# A nanobody against the MPN domain of VS_0182

A tyrosine juts from a helix in the MPN domain of UPF0758 protein VS_0182, from Vibrio atlanticus. The surface around it, made of helix, strands and loops, is our nanobody's target. Every structure and every verdict on binding here comes from computation, with no experiment behind it.

Target sequence: ALTSPSHTKLYLSSILRDRQREAFYILFLDNQNRVIKDEVMFEGTIDAASVYPREVVKRALHHNAAALILAHNHPSGVAEPSQADRRITRRLTDALALVDIRILDHFVVGDGEVISFAERGWI

Starting nanobody: EVQLVESGGGVVQPGGSLRLSCAASGFTFSLYYMSWVRQAPGKGPEWVSRIDPDGSDTRYADSVKGRFTISRDNSKNTLYLQMNSLRPEDTALYYCARWVSWIANFYSSSQGTLVTVSS

Predicted structure:
């Protein structure tokens, strides 16, 4: 069967798990859900003061993205998303929706675990 | 039908080099991020490297940085992995993957290409 482990989870775990500081990554997707670009958007503590919806909108439009996947790591190794993570995700979802760009998921990467907001029903 | 066919594996001594190839067909190769993934005996899959559609942006797992180089030739629909300074822990079945962001899409009849690094 083709139900293999998510390539996206494998990739994100490899690039984010061992980082010493939080990093906020975005995968930019086209209308056919192909990845057209992936970037580190912000580094350092991920909260309302450090994640700027305006900058995310600018980059998404620059790449002509139709959808985004968000990701960040927790250097502690504990992948459970915080309240701040949930608030930031909602803010970005609202901002991108105004320009017809969907947030498909948000992955939080810990040590040995990757948690998906979509699997939790939060998106 | 999407097909990805890996080749170039073999047995090599530690410190040696190999170049893997992945021939792609059945889709517009130049539109997709491509990755190399490996699986050592008895272990789960491990992402190795990825390259963007035009070949300008590459990324590597920490375990292979400085030793492996991913590249692509869009005119030949071929993905490459140059592996230098090979170590026993690089022993694995290597396969290429087309990256579709939402789904783990390893659409291939491919069996991968085996790399064995041993004395």
């Amino acid at each position: 069967a083709l139900t293999s482990p998510s390539h996206t989870k494998l990739y994100l775990s490899s690039i984010l798990r061992d980082r010493q500081r939080e990093a906020f990554y975005i995968l930019f997707l086209d209308n056919q859900n192909r990845v057209i670009k992936d970037e580190v958007m912000f580094e350092g503590t991920i909260d309302a003061a450090s994640v700027y919806p305006r900058e995310v909108v600018k980059r998404a439009l620059h790449h002509n993205a139709a959808a985004l996947i968000l990701a960040h790591n927790h250097p502690s190794g504990v992948a459970e998303p915080s309240q701040a993570d949930r608030r930031i995700t909602r803010r970005l979802t609202d901002a991108l929706a105004l320009v017809d760009i969907r947030i498909l998921d948000h992955f939080v990467v810990g040590d040995g675990e990757v948690i998906s907001f979509a699997e939790r029903g939060w998106i | 039908e999407v097909q990805l066919v890996e080749s170039g594996g073999g047995v090599v001594q530690p410190g040696g080099s190999l170049r893997l190839s992945c021939a792609a067909s059945g889709f517009t190769f130049s539109l997709y991020y491509m990755s190399w993934v490996r699986q050592a005996p008895g272990k789960g899959p491990e992402w190795v490297s990825r390259i963007d559609p035009d070949g300008s942006d590459t990324r590597y797992a920490d375990s292979v940085k400085g030793r492996f180089t991913i590249s692509r030739d869009n005119s030949k629909n071929t993905l490459y992995l140059q592996m230098n300074s090979l170590r026993p822990e690089d022993t694995a079945l290597y396969y290429c993957a087309r990256w579709v962001s939402w789904i783990a899409n390893f659409y291939s009849s491919s069996q991968g290409t085996l790399v064995t690094v041993s004395s």

Residues are numbered sequentially along each chain, without an antibody numbering scheme.

## 1. W102L and Y107N

Problem: What happens when W102L and Y107N remove two aromatic side chains from CDR3, the binder's third binding loop?

Solution: The mutant is more likely to bind, by the model, and becomes the running best. Leucine keeps tryptophan's contacts with target I69 and L104 and exchanges D105 for F107, plausibly a good hydrophobic match. Binder position 107 makes no steady contact either way. Hydrogen bonds also appear from binder R59 to target Y11 and between the backbones of binder S101 and target N33. Neither edit can take sole credit.

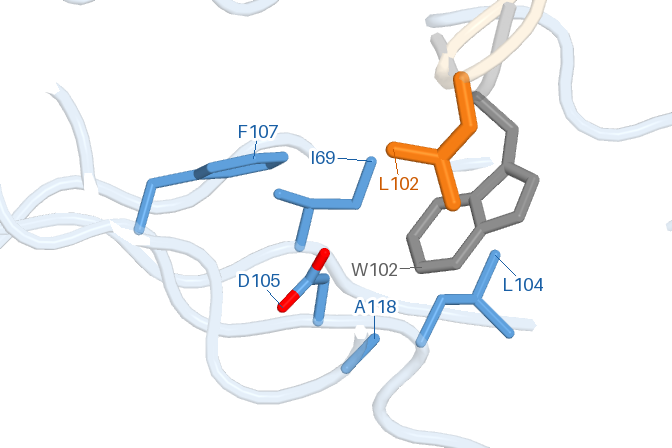
W102L beside target I69, L104, D105 and F107, with the old side chain gray, the new one orange and target residues blue. In every panel, a dashed line is a polar contact in that particular model; the text counts only contacts that most of the models share.

## 2. L102T and F106L

Problem: How does CDR3 respond to the smaller side chains of L102T and F106L?

Solution: Predicted binding is about the same, so the running best stays. Threonine leaves target I69, L104 and F107 and only grazes N33, while binder position 106 loses target L2 and H7. These losses do not explain the level result.

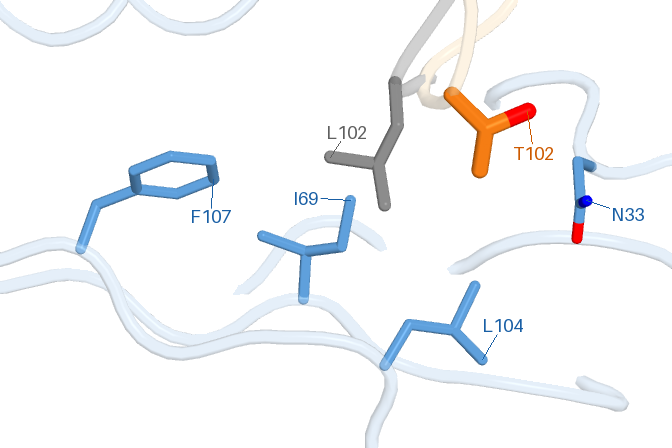
L102T with target N33, I69, L104 and F107.

## 3. S35G

Problem: What follows when S35G removes a side chain just after CDR1?

Solution: The model finds binding less likely, and serine stays. Binder S35 rests against target H7 and hydrogen-bonds to it, whereas glycine hardly reaches it. Binder W47 picks up contacts with H7, apparently too little compensation, and binder R50 loses its hydrogen bond to target Y11.

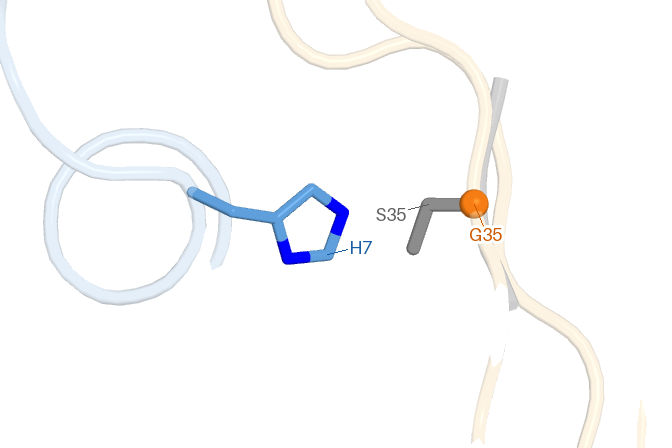
S35G beside target H7.

## 4. S101A

Problem: S101A takes a hydroxyl out of CDR3. Which way does the prediction move?

Solution: Binding becomes more likely in the model, and the edit joins the running best. Alanine still lies against target L29 and keeps the backbone pairing with N33, although a second bond to N33 and one to T8 are absent in this pose. A small nonpolar group may simply suit the neighboring leucine better.

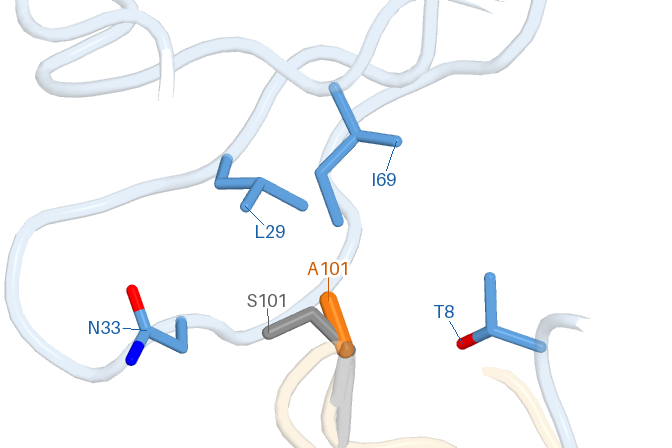
S101A among target T8, L29, N33 and I69.

## 5. S35N and N105Y

Problem: What do S35N, after CDR1, and N105Y, within CDR3, do together?

Solution: This mutant is far less likely to bind, by the model, and is set aside. Binder N35 loses serine's hold on target H7, which Y105 merely brushes. The salt bridge from binder D57 to target K37 also goes. Losing the H7 bond would fit the glycine result, but the two edits cannot be separated.

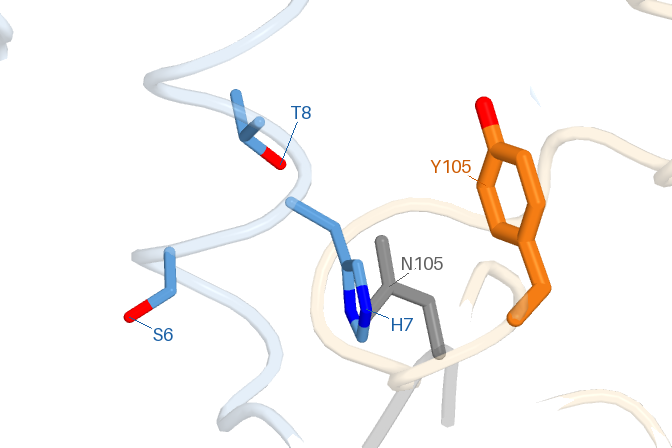
N105Y near target S6, H7 and T8.

## 6. Y32E

Problem: Suppose Y32E puts a negative charge in CDR1. What then?

Solution: The computed likelihood of binding falls sharply, so tyrosine remains. Both side chains lie against target R34, and glutamate even adds a salt bridge, while binder R59 stops packing against target Y11. The contacts do not explain so large a fall. Perhaps an exposed ion pair cannot replace a broad ring against arginine.

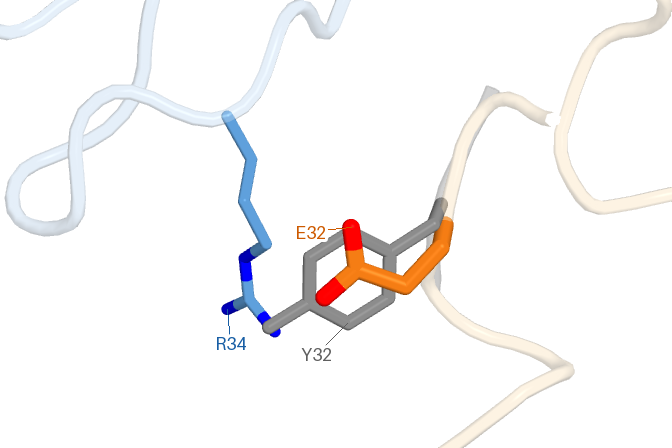
Y32E beside target R34.

## 7. R59M

Problem: What comes of R59M, which removes a charge from the strand after CDR2?

Solution: The model rates binding about equally likely, and the running best stands. Arginine hydrogen-bonds to target Y11 and Y25, leans on Y11 and pairs with D38. Methionine settles against Y11 and I15, so nonpolar contact may offset the lost polar bonds.

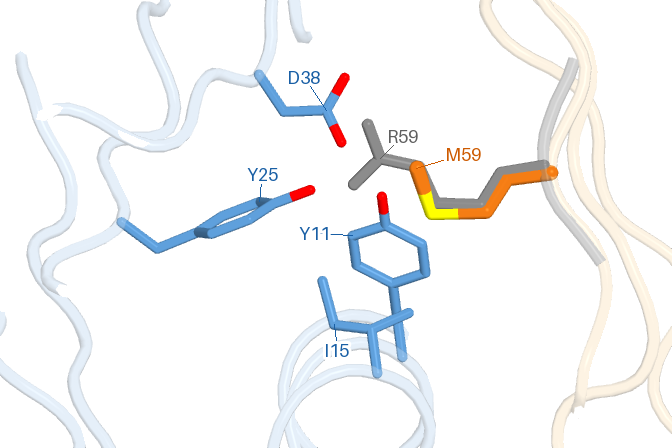
R59M with target Y11, I15, Y25 and D38.

## 8. N105L

Problem: How does N105L, a hydrophobic edit in CDR3, fare?

Solution: The prediction hardly moves, and the edit is not kept. Asparagine has no steady partner, and leucine only skims target L2, while binder F106 gains contact with target S4. Position 105 appears peripheral.

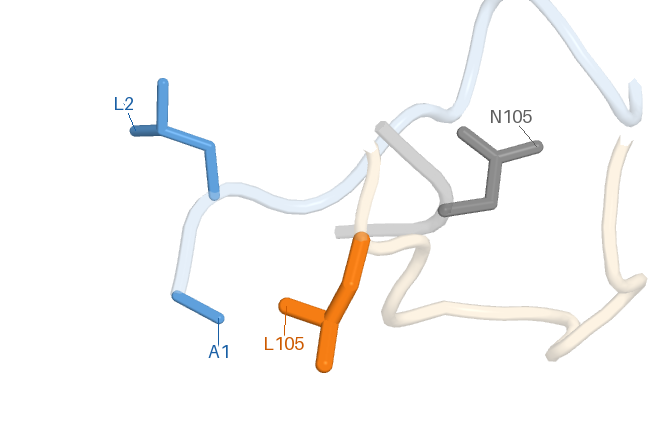
N105L near target A1 and L2, with the old binder laid onto the new pose.

## 9. R59Y

Problem: What if R59Y places a ring in the strand after CDR2?

Solution: By the model, binding is much less likely, and arginine stays. Tyrosine scarcely meets target Y11 and loses the bonds to Y11, Y25 and D38, despite new framework contacts elsewhere with target L2 and S4. Since methionine is tolerated, flexible reach probably matters more than charge.

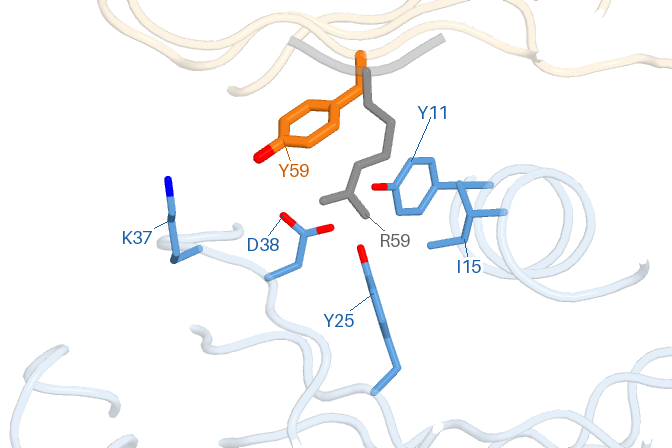
R59Y with target Y11, I15, Y25, K37 and D38.

## 10. L31K

Problem: L31K brings a positive charge into CDR1. What would you expect?

Solution: The mutant is about as likely to bind, by the model, leaving the running best unchanged. Lysine rests against target R34 as leucine does. Its hydrocarbon stem may supply the contact while its charge stays clear.

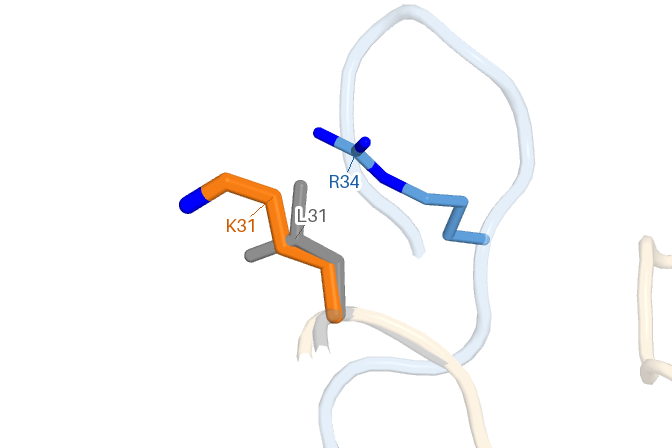
L31K beside target R34.

## 11. Y33L

Problem: What does Y33L, trading an aromatic side chain for an aliphatic one, do in CDR1?

Solution: It makes predicted binding less likely and is dropped. Tyrosine spans target V35, I36 and K37 and hydrogen-bonds to the I36 backbone. Leucine retains only V35, and its side chain cannot hydrogen-bond, suggesting that this stretch of backbone favors a polar partner.

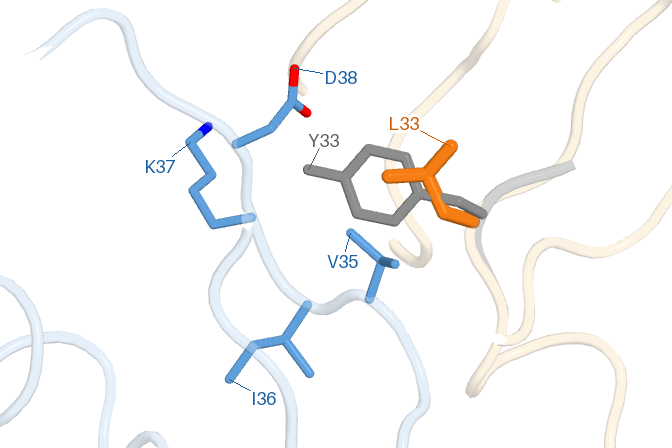
Y33L along target V35, I36, K37 and D38.

## 12. R50L and V100Y

Problem: Where do R50L, at the start of CDR2, and V100Y, in CDR3, leave the design?

Solution: They leave it less likely to bind, by the model, and neither is kept. Leucine still touches target Y11 but lacks arginine's hydrogen bond to it and salt bridge with D38. Binder position 100 trades packing against target N33 for a bond to the Q32 backbone. The lost ion pair is a plausible cause, though it is not isolated.

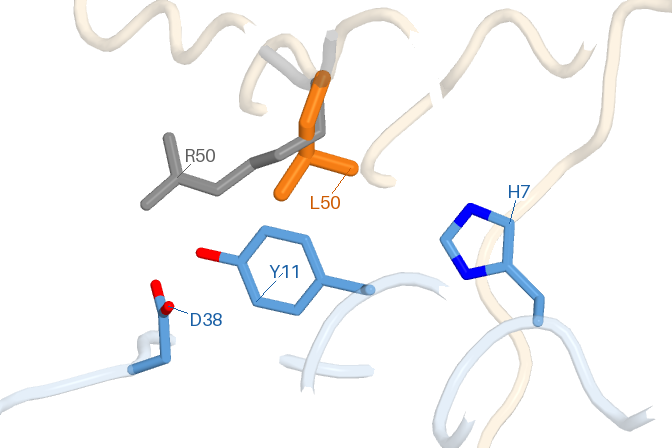
R50L with target H7, Y11 and D38.

## 13. R59Y and L102F

Problem: How does R59Y behave alongside L102F in CDR3?

Solution: The model judges binding far less likely, and the running best holds. No reliable pose emerges, so we cannot say what replaces arginine's bonds to target Y11, Y25 and D38, or leucine's contact with target L104. R59Y fares badly alone and may account for the fall.

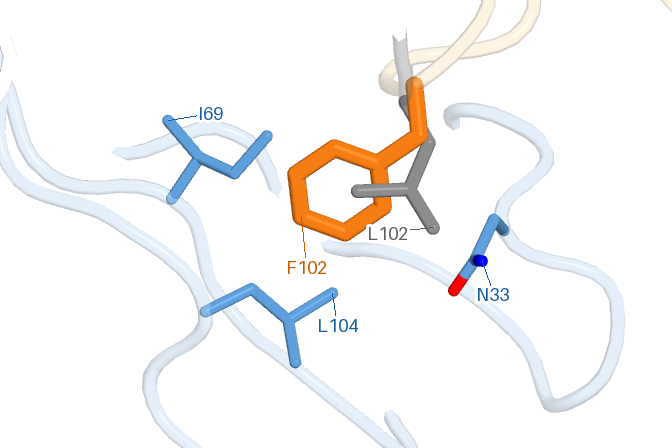
L102F with target N33, I69 and L104.

## 14. Y33H and I103S

Problem: What results from combining Y33H in CDR1 with I103S in CDR3?

Solution: The pair makes binding more likely, by the model, and both edits enter the running best. Histidine gives up target I36 and K37 but touches V35 and bonds to its backbone, a polar link that leucine lacks. Binder position 103, previously without a steady partner, now grazes target S6. The gain comes despite losing the salt bridge between binder D57 and target K37, and cannot be assigned to either edit.

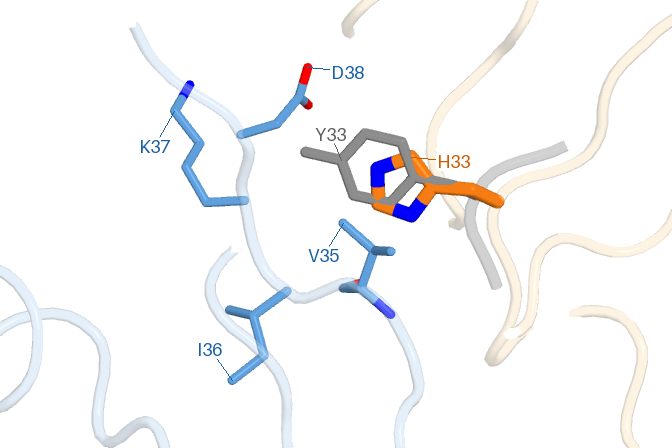
Y33H along target V35, I36, K37 and D38.

## 15. A101Q

Problem: What happens when A101Q gives CDR3 a longer, polar side chain?

Solution: Modelled binding becomes far less likely, so alanine stays. Glutamine preserves the contacts with target L29 and N33 but loses the backbone hydrogen bond that alanine makes to T8 in the running best. Binder L102 also parts from target L104. The extra bulk probably displaces the loop.

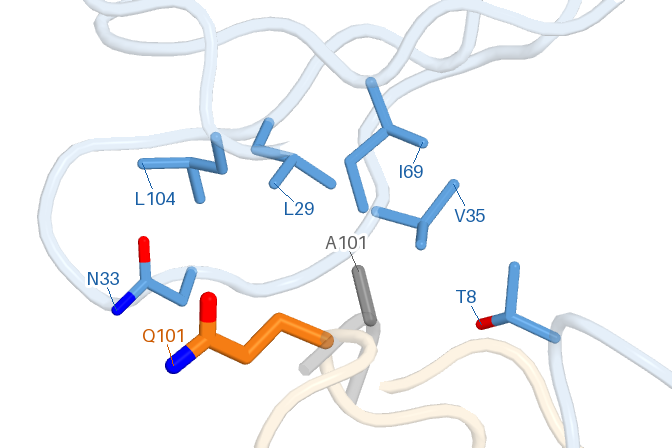
A101Q among target T8, L29, N33 and L104.

## What this target wants

The overall best is mutant 14, carrying Y33H, S101A, W102L, I103S and Y107N. By the model, it is far more likely to bind than the start, and its interface is confidently predicted.

Final nanobody: EVQLVESGGGVVQPGGSLRLSCAASGFTFSLYHMSWVRQAPGKGPEWVSRIDPDGSDTRYADSVKGRFTISRDNSKNTLYLQMNSLRPEDTALYYCARWVALSANFNSSSQGTLVTVSS

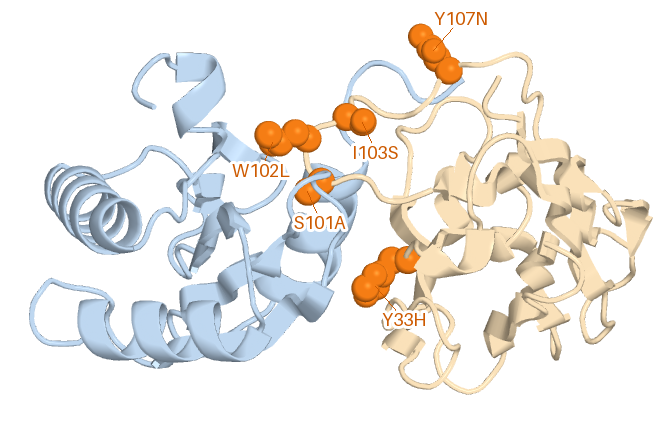
The final complex, with the target pale blue, the binder pale orange and side chains that differ from the start as orange spheres.

The predictions favor an aromatic core around target Y11. Binder W47 also covers target L10, S14 and I15, and binder W99 reaches target H7, L27 and V35, although no edit tests either tryptophan.

Around that core, they favor serine at binder position 35 for target H7, tyrosine at 32 against target R34, and a hydrogen-bonding ring at 33 for the backbone near target V35. Position 101 does best with alanine beside target L29. Position 59 calls for a long, flexible chain, and arginine at 50 appears useful opposite target D38. Leucine at 102 suits target I69 and L104, though that position, like 31, shows some tolerance.

The predictions argue against glycine at binder position 35, glutamate at 32, leucine at 33, tyrosine at 59 and glutamine at 101. On this surface, they seem to reward fit more than added charge pairing.